Computed effects of sequence mutations in a minibinder against a bacterial four helix bundle protein

The target is a four helix bundle protein from Bacteria, and the binder is a minibinder.

Target sequence: MSEVGRRKSEVSPRSESPVKSGGLKSVADLRDRTFEFAVRCIRAAEALPVSRSGSVVSSLLIRCSSSVGANYRAARRARSSAEFVAKLGICEEECDEVIYWLQLSKALDLIKPAKLSALEKEADEILSIIVASIKSSRSKKK

Starting binder sequence: MSKKLKKAIKKAIKAAEEGDVKGLKEAKKEVVEEVKKSGINSKNAKALIAVLKGIYMGQKGKRLSEKELKALIEIAKDKFKKLKNE

A model of the two together, with the target as the first chain:
Amino acid sequence: MSEVGRRKSEVSPRSESPVKSGGLKSVADLRDRTFEFAVRCIRAAEALPVSRSGSVVSSLLIRCSSSVGANYRAARRARSSAEFVAKLGICEEECDEVIYWLQLSKALDLIKPAKLSALEKEADEILSIIVASIKSSRSKKK
Amino acid sequence: MSKKLKKAIKKAIKAAEEGDVKGLKEAKKEVVEEVKKSGINSKNAKALIAVLKGIYMGQKGKRLSEKELKALIEIAKDKFKKLKNE
Repeated sequence: MSEVGRRKSEVSPRSESPVKSGGLKSVADLRDRTFEFAVRCIRAAEALPVSRSGSVVSSLLIRCSSSVGANYRAARRARSSAEFVAKLGICEEECDEVIYWLQLSKALDLIKPAKLSALEKEADEILSIIVASIKSSRSKKK
Repeated sequence: MSKKLKKAIKKAIKAAEEGDVKGLKEAKKEVVEEVKKSGINSKNAKALIAVLKGIYMGQKGKRLSEKELKALIEIAKDKFKKLKNE
């Protein structure tokens, strides 16, 4: 994932992109990717048991994962560098919380770790991209 | 469990109940340190630490409802009780 300073999907608003997938080279990929991530997190939440622990972790997981996608979309519509960084900061916080709720579900034995490994890897990758985008945007702003 | 560990856990739970984010940050660090010193490697200790970290993250971001906070605190209390019985 390259720096925001290039035309990363970059803050280039994608308005008429072709219907395709498979590339990781644009910001439009991350918009779709965070949406799909939220869907996968919701499915993981639906697999948790109906109990105090399962219910609270399920609620938090759904809300935080959906928020990553929503705030990434807001960052794409930012009208200034400062707004962009602020919205990505929210994405970072919410994604970090998703990682914690996934870890908590394992620590409470609510779901088998093997069922979450791919989702956790995806969460880590999304978080890394968000962090790099923030750093790149801050470097350009100096 | 050691008296220091028990005290640290009680401080963390009290801080969580009071919404004292700074106190929770400090107390959960103490819990992690005392668990390491004691050589405790149980599932209950790991779960307790994970719950305390989750409460801290959620309160810091102001993203926990009262109902969610209550539920997480009760889980922490349950794990504390189980840890005391180890």

Every structure and every verdict on binding given here is the output of computation; nothing was measured at the bench.

The first variant carries a single mutation, Ala50 to Leu, in the binder's third helix. The Ala50 to Leu change is predicted to help binding, and it becomes the running best. Ala50 makes only glancing contact with target Leu104 and Ala107. Leu50 rests against target Tyr100, and its backbone hydrogen-bonds to that same residue. Nearby, binder Ala47 now touches target Ala107 and the backbone of Gly54 also bonds to Tyr100, while binder Arg63 no longer leans on Glu97. The likely reason is size: leucine offers nonpolar surface that alanine lacks.

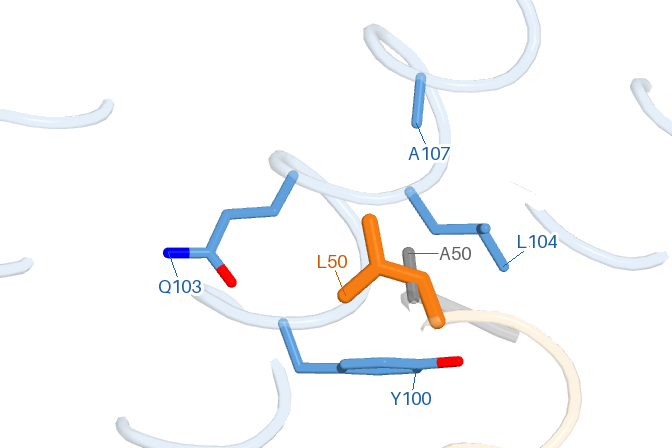
Close-up of Ala50 to Leu, with the old side chain in gray, the new one in orange and target residues Tyr100, Gln103, Leu104 and Ala107 in blue. Throughout, dashed lines are the polar contacts of just the one model drawn; the text follows the consensus of the predictions, so the two can differ.

The next variant combines Val51 to Arg (third helix), Arg63 to Gln and Leu64 to Trp (the loop before the fourth helix) and Leu72 to Val (fourth helix). Carrying these four, the complex with the target appears far less stable than the running best in the prediction, and the set is dropped. In the running best, Val51 lies on target Leu104, Arg63 forms salt bridges with Glu94 and Glu97, Leu64 covers Leu60, and Leu72 sits against Val56 and Trp101. The variant has no reliable modelled placement, so its new contacts cannot be read. A charged arginine in place of valine beside Leu104 is one plausible cause, but the four mutations are not separated.

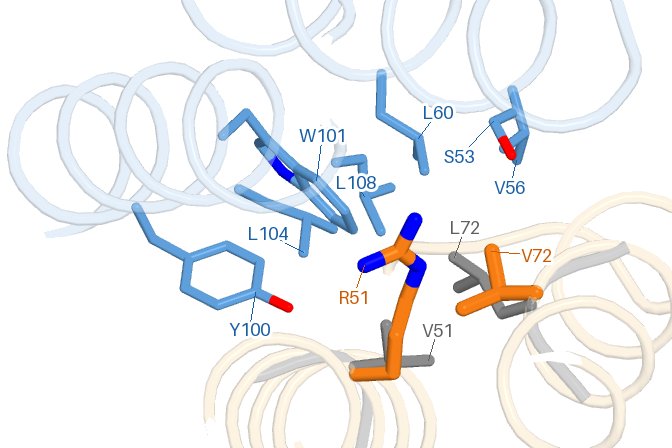
Close-up of Val51 to Arg and Leu72 to Val, laid onto the earlier design's pose, with target residues Ser53, Val56, Leu60, Tyr100, Trp101, Leu104 and Leu108.

Two loop mutations follow, Arg63 to Lys and Leu64 to Phe. Binding-wise, this variant is predicted to be improved, and it becomes the running best. Lys63 keeps everything Arg63 has: the backbone hydrogen bond to the target's own Arg63 and the salt bridges with Glu94 and Glu97. Phe64 still covers target Leu60 and adds contact with Trp101. The larger aromatic side chain may account for the gain, since the contacts at position 63 do not change, though the pair was tried only together.

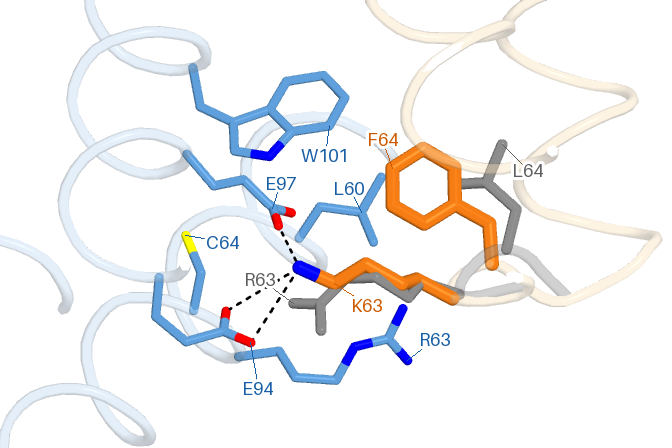
Close-up of Arg63 to Lys and Leu64 to Phe, with target residues Leu60, Arg63, Cys64, Glu94, Glu97 and Trp101.

Another variant pairs Lys10 to Glu in the first helix with Glu68 to Gln in the fourth. Variant Lys10 to Glu, Glu68 to Gln -> predicted affinity parity; the running best stays. Position 10 has no lasting contact with the target in either form. Glu68 touches target Val56 and Leu60 and forms a salt bridge with Arg63. Gln68 keeps both nonpolar contacts and swaps the salt bridge for a hydrogen bond to Ser59, while binder Lys63 loses its salt bridge with Glu94. One polar interaction seems to stand in for another.

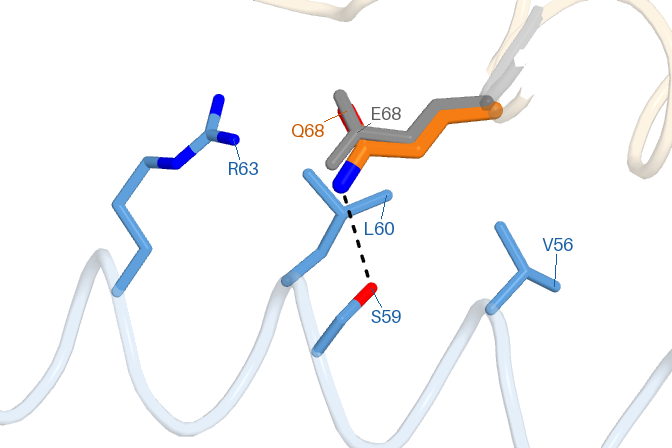
Close-up of Glu68 to Gln, with target residues Val56, Ser59, Leu60 and Arg63.

Substitution set Lys4 to Glu (first helix), Lys28 to Arg (second helix), Ala71 to Asp and Glu74 to Gln (both fourth helix); predicted standing against the running best: outperforms it. All four are carried forward. Positions 4 and 28 have no steady contact with the target before or after. Ala71 touches target Arg52 and Val56; Asp71 keeps those contacts and adds a salt bridge with Arg52. Gln74 rests on Arg52 just as Glu74 does. The new pairing of opposite charges is the clearest change at the interface, but the gain belongs to the set.

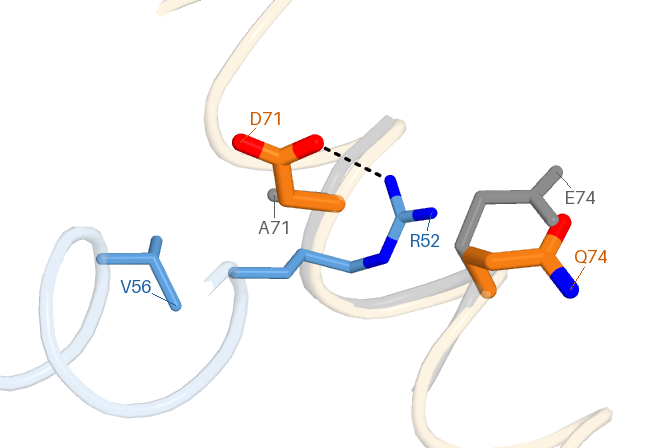
Close-up of Ala71 to Asp and Glu74 to Gln, with target residues Arg52 and Val56.

Two fourth-helix mutations come next, Leu72 to Met and Ile75 to Arg. Together they are predicted to hurt binding badly, and neither is kept. Leu72 lies against target Val56 and Trp101, and Ile75 against Arg52, Ser53 and Leu108. The variant gives no dependable placement to compare. Arginine at 75 would bring a positive charge close to the target's positive Arg52, a plausible source of trouble, although the part played by Met72 remains unknown.

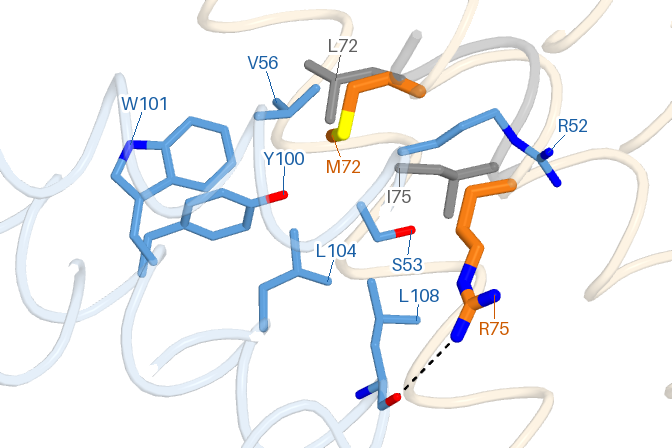
Close-up of Ile75 to Arg and Leu72 to Met, with target residues Arg52, Ser53, Val56, Tyr100, Trp101, Leu104 and Leu108.

A single mutation, Asp71 to Trp, returns to the fourth helix. Carrying it, the complex with the target is predicted to be less stable than the running best, so Asp71 stays. Trp71 reaches more of the target, touching Arg52, Ser53, Val56, Leu104 and Leu108, and binder Leu50 gains contact with Gln103. In exchange, the salt bridge with Arg52 disappears, as do the contacts of binder Lys43 with Ala107 and Asp109 and of Ala47 with Ala107. The added aromatic surface apparently does not repay the lost charge pairing and the disturbance nearby.

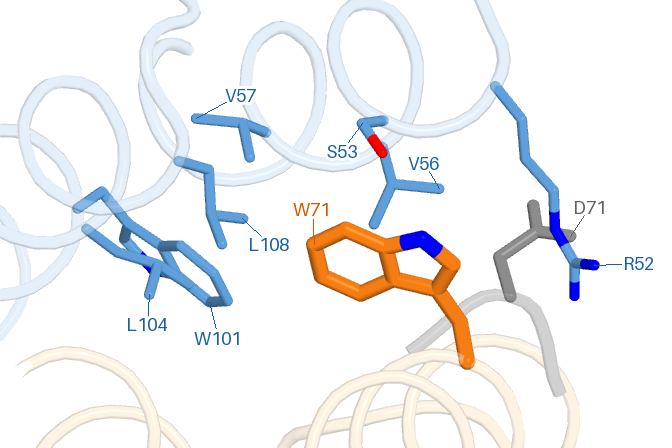
Close-up of Asp71 to Trp, with target residues Arg52, Ser53, Val56, Val57, Trp101, Leu104 and Leu108.

Next is Leu72 to Tyr alone, also in the fourth helix. Binding-wise, the variant is predicted to be severely impaired, and the running best is unchanged. Tyr72 keeps Leu72's contacts with target Val56 and Trp101, and adds Leu104 and a hydrogen bond to Tyr100. Ile75 also gains Val56. Yet binder Val51 loses Leu104, Lys53 loses Tyr100, and Glu68 loses Val56. The bulkier, more polar side chain probably crowds a place that suits leucine, at its neighbours' expense.

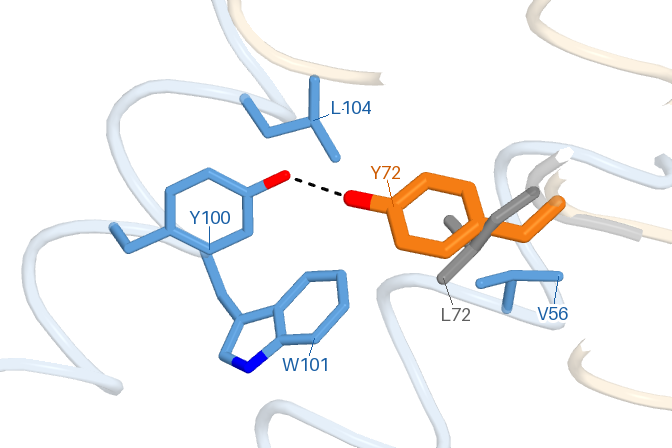
Close-up of Leu72 to Tyr, with target residues Val56, Tyr100, Trp101 and Leu104.

In the third helix, Lys53 to Arg is tried alone. Variant Lys53 to Arg -> predicted affinity parity; it is not carried forward. Both side chains rest on target Tyr100, and the only other difference is that binder Lys43 loses its packing against Asp109. Arginine preserves the positive charge and a long side chain, which may be all this position asks for.

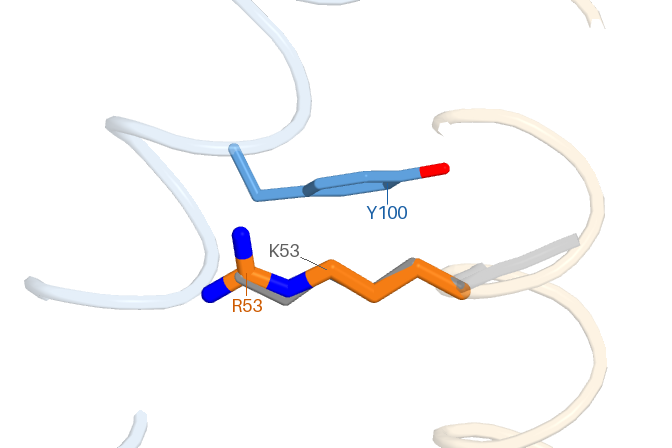
Close-up of Lys53 to Arg, with target residue Tyr100.

Substitution set Leu50 to Glu (third helix), Lys63 to Leu (loop), Asp71 to His and Leu72 to Asn (fourth helix); predicted standing against the running best: underperforms it by a wide margin. The set is discarded. Leu50 touches target Tyr100 and Leu104, Lys63 only grazes Arg63, Asp71 holds its salt bridge with Arg52, and Leu72 covers Val56 and Trp101. No trustworthy arrangement emerges for the variant. Polar side chains replace leucine at two nonpolar contact points, which could explain the drop, but no single mutation can be blamed.

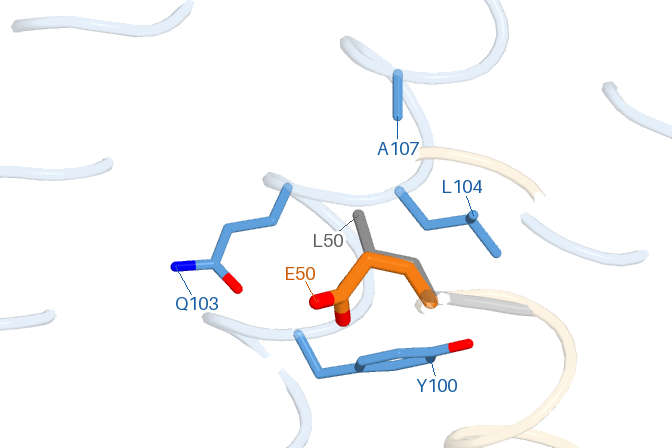
Close-up of Leu50 to Glu, laid onto the earlier design's pose, with target residues Tyr100, Gln103, Leu104 and Ala107.

The next variant joins Val51 to Ile (third helix), Phe64 to Lys (loop), and Gln74 to Ser and Lys79 to Arg (fourth helix). The combination is predicted to hurt binding, and the running best stands. Ile51 still covers target Leu104, and Ser74 still touches Arg52. Lys64 keeps contact with Leu60 and Trp101 and adds a salt bridge with Glu97, while Arg79 gains Leu108. Against this, binder Lys43 loses its packing on Ala107 and Asp109, and Lys53 loses Tyr100. Giving up the aromatic ring at 64 may cost more than the new charge pair returns, but the set does not isolate it.

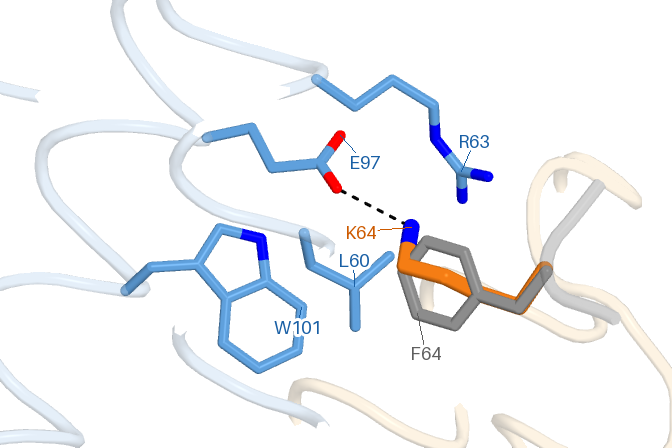
Close-up of Phe64 to Lys, with target residues Leu60, Arg63, Glu97 and Trp101.

Lys43 to Asn and Ala47 to Gly in the third helix are combined with Asp71 to Ile and Leu72 to Lys in the fourth. Carrying them, the complex with the target appears far less stable than the running best in the model, and none is kept. Lys43 forms a salt bridge with target Asp109 and also touches Ala107, which Ala47 contacts too. Asp71 pairs with Arg52, and Leu72 lies on Val56 and Trp101. The variant's own placement is too uncertain to interpret. Two salt bridges lose their charged partner and a lysine enters a nonpolar site, any of which may contribute.

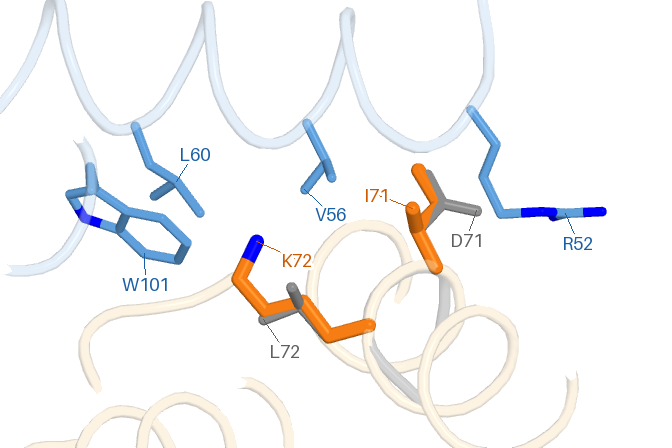
Close-up of Leu72 to Lys and Asp71 to Ile, laid onto the earlier design's pose, with target residues Arg52, Val56, Leu60 and Trp101.

Another set holds Val51 to Ile (third helix), Lys63 to Phe (loop), and Glu68 to Gln and Leu72 to Val (fourth helix). Binding-wise, it is predicted to be strongly impaired, and it goes no further. Ile51 makes only light contact with target Tyr100 and Leu104. Phe63 gains Leu60 and Glu97. Gln68 bonds to Ser59 and keeps Leu60, but gives up Val56 and the Arg63 salt bridge. Val72 retains Val56 and loses Trp101, and binder Met57 loses Glu97. Valine is smaller than leucine, which fits the missing contact with Trp101, though the overall loss is shared by four mutations.

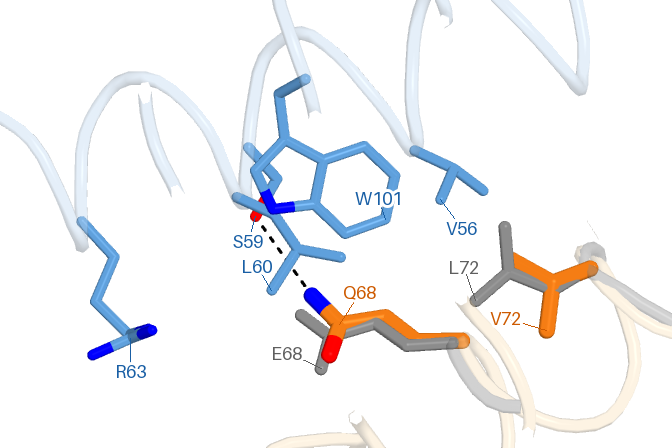
Close-up of Glu68 to Gln and Leu72 to Val, with target residues Val56, Ser59, Leu60, Arg63 and Trp101.

Met57 to Leu in the third helix is paired with Glu68 to Gln in the fourth. Variant Met57 to Leu, Glu68 to Gln -> predicted affinity loss; the running best remains. Met57 touches target Glu97 and Tyr100, whereas Leu57 only brushes Tyr100. Gln68 again keeps Val56 and Leu60 and trades the Arg63 salt bridge for a bond to Ser59. Binder Lys63 now sits near the target's like-charged Arg63, and Lys43 loses Ala107. Since Gln68 is also present in a variant at parity, suspicion leans toward the shorter side chain at 57, without proof.

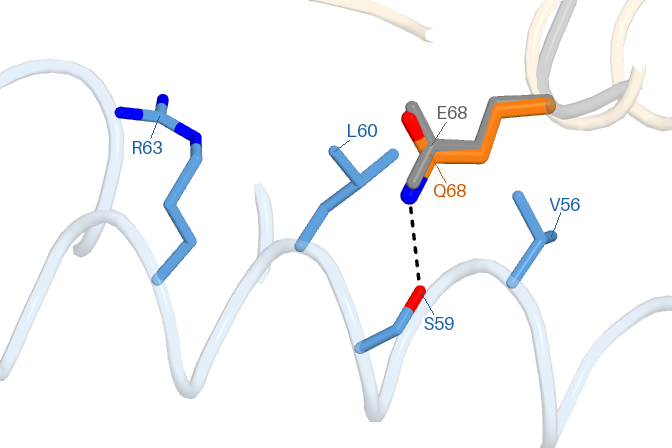
Close-up of Glu68 to Gln, here paired with Met57 to Leu, with target residues Val56, Ser59, Leu60 and Arg63.

Substitution set Ala47 to Val (third helix), Phe64 to Met (loop), Glu68 to Tyr and Ile75 to Thr (fourth helix); predicted standing against the running best: underperforms it heavily. It is set aside. Val47 adds target Leu108 to Ala107, and Tyr68 touches Ser55, Val56, Ser59 and Leu60 but forfeits the salt bridge with Arg63. Met64 keeps Trp101 and loses Leu60. Thr75 merely grazes Arg52 and Leu108. Elsewhere, binder Lys63 touches Arg63 and Asp78 gains a salt bridge with Arg52, while Lys43 loses Ala107 and Asp109 and Val51 loses Leu104. Replacing isoleucine with the smaller, more polar threonine is one likely weakness among several.

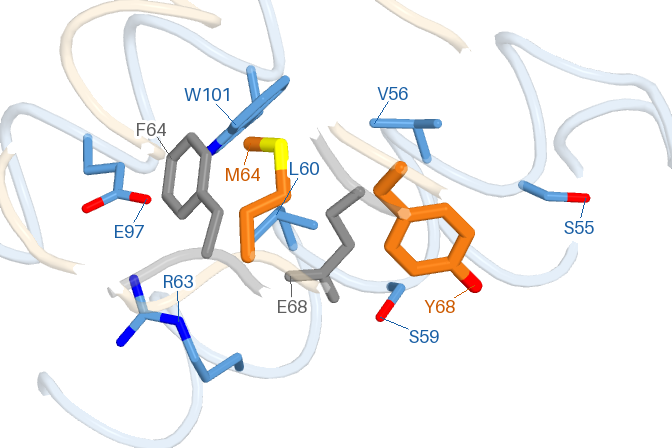
Close-up of Glu68 to Tyr and Phe64 to Met, with target residues Ser55, Val56, Ser59, Leu60, Arg63, Glu97 and Trp101.

Val51 to Asn and Met57 to Gln in the third helix are joined by Lys62 to Leu and Phe64 to Tyr in the loop. The change is predicted to hurt binding severely, and all four are left behind. Asn51 only skims target Tyr100 and Leu104, and Gln57 has no lasting contact. Leu62 loses the salt bridges that Lys62 makes with Glu94 and Glu97. Tyr64 keeps Leu60 and Trp101 and adds a hydrogen bond to Glu97. Binder Lys43 also loses Ala107, and Lys53 loses Tyr100. Removing a positive charge that faces two acidic residues probably matters, alongside the weakened third helix.

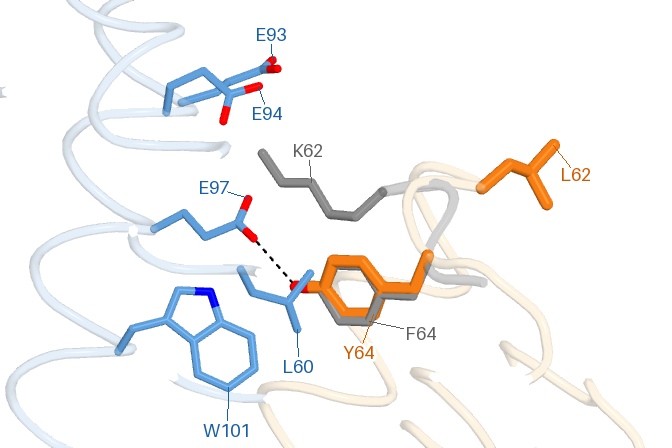
Close-up of Phe64 to Tyr and Lys62 to Leu, with target residues Leu60, Glu93, Glu94, Glu97 and Trp101.

Lys63 to Arg is then tested alone in the loop. Carrying it, the complex with the target is predicted to be as stable as the running best, which is retained. Lys63 barely meets target Arg63, while Arg63 of the binder regains a backbone hydrogen bond to that residue and salt bridges with Glu94 and Glu97. These contacts do not explain the parity; perhaps neighbouring Lys62, already paired with the same two glutamates, makes them redundant.

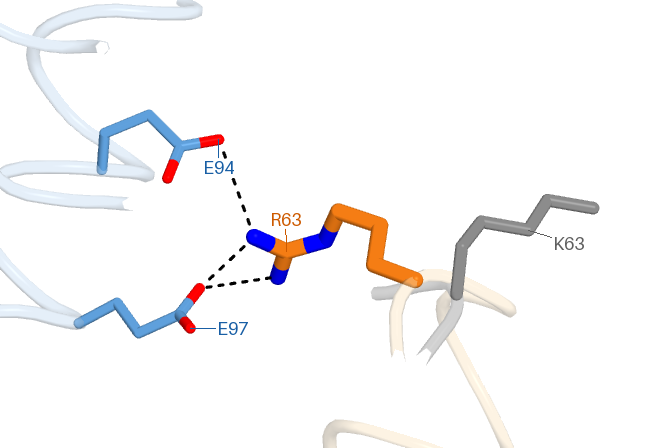
Close-up of Lys63 to Arg, with target residues Glu94 and Glu97.

A further set takes Lys53 to Asp (third helix), Lys63 to Ser and Phe64 to Tyr (loop) and Glu68 to Met (fourth helix). Binding-wise, the variant is predicted to be impaired, and the running best holds. Asp53 scarcely meets target Tyr100. Ser63 makes a backbone hydrogen bond to Arg63, and Tyr64 keeps Leu60 and Trp101 while bonding to Glu97. Met68 retains Leu60 but loses Val56 and the salt bridge with Arg63. The loss of that charge pair is a reasonable suspect, though the four mutations cannot be told apart.

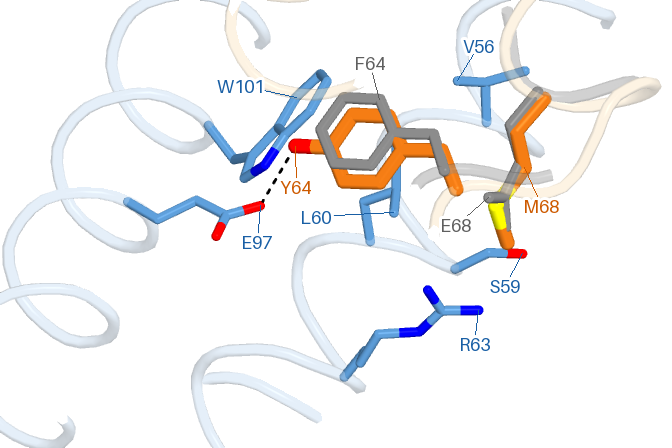
Close-up of Phe64 to Tyr and Glu68 to Met, with target residues Val56, Ser59, Leu60, Arg63, Glu97 and Trp101.

The overall best is therefore the variant that brought in Glu4, Arg28, Asp71 and Gln74 on top of Leu50, Lys63 and Phe64. It is predicted to bind far better than the starting design, with a confidently modelled interface.

Final binder sequence: MSKELKKAIKKAIKAAEEGDVKGLKEARKEVVEEVKKSGINSKNAKALILVLKGIYMGQKGKKFSEKELKDLIQIAKDKFKKLKNE

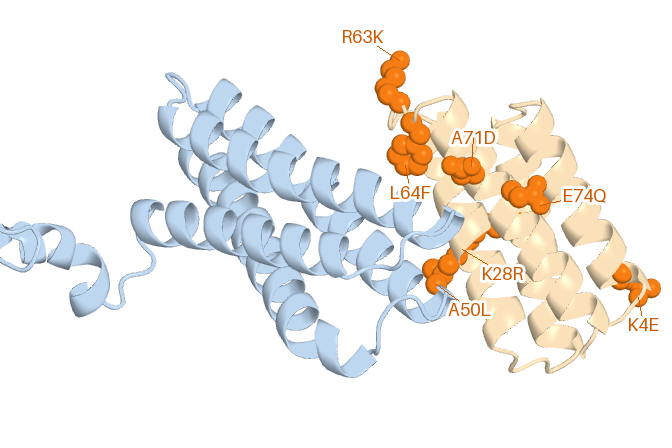
The whole final complex, with the target in pale blue, the binder in pale orange and the side chains that differ from the start as orange spheres.

Taken together, the predictions favor a binder that lays a nonpolar strip along this target and frames it with matched charges. Leucine at 50, beside target Tyr100 and Leu104, has the clearest support, because it helps on its own. Leucine at 72, against Val56 and Trp101, looks equally demanding: tyrosine alone is very costly, and methionine, valine, asparagine and lysine occur only in sets that do far worse. Valine at 51, methionine at 57 and isoleucine at 75 are also best left alone, though their replacements were never tested singly. Phenylalanine at 64 suits Leu60 and Trp101, and even tyrosine and lysine, which keep both contacts, appear only in losing sets.

Around that strip, the target's charges call for their opposites. Aspartate at 71 faces Arg52, and tryptophan there is worse by itself. Lysine at 43 faces Asp109 and lysine at 62 faces Glu94 and Glu97; each was replaced only within a losing set. Some positions are more forgiving: lysine and arginine perform alike at 53 and at 63, and glutamine at 68 can match glutamate in one pairing. What the predictions advise against is polar or charged groups in the leucine sites, the loss of a paired charge, and bulk that adds contacts of its own while pulling neighbouring side chains off the target.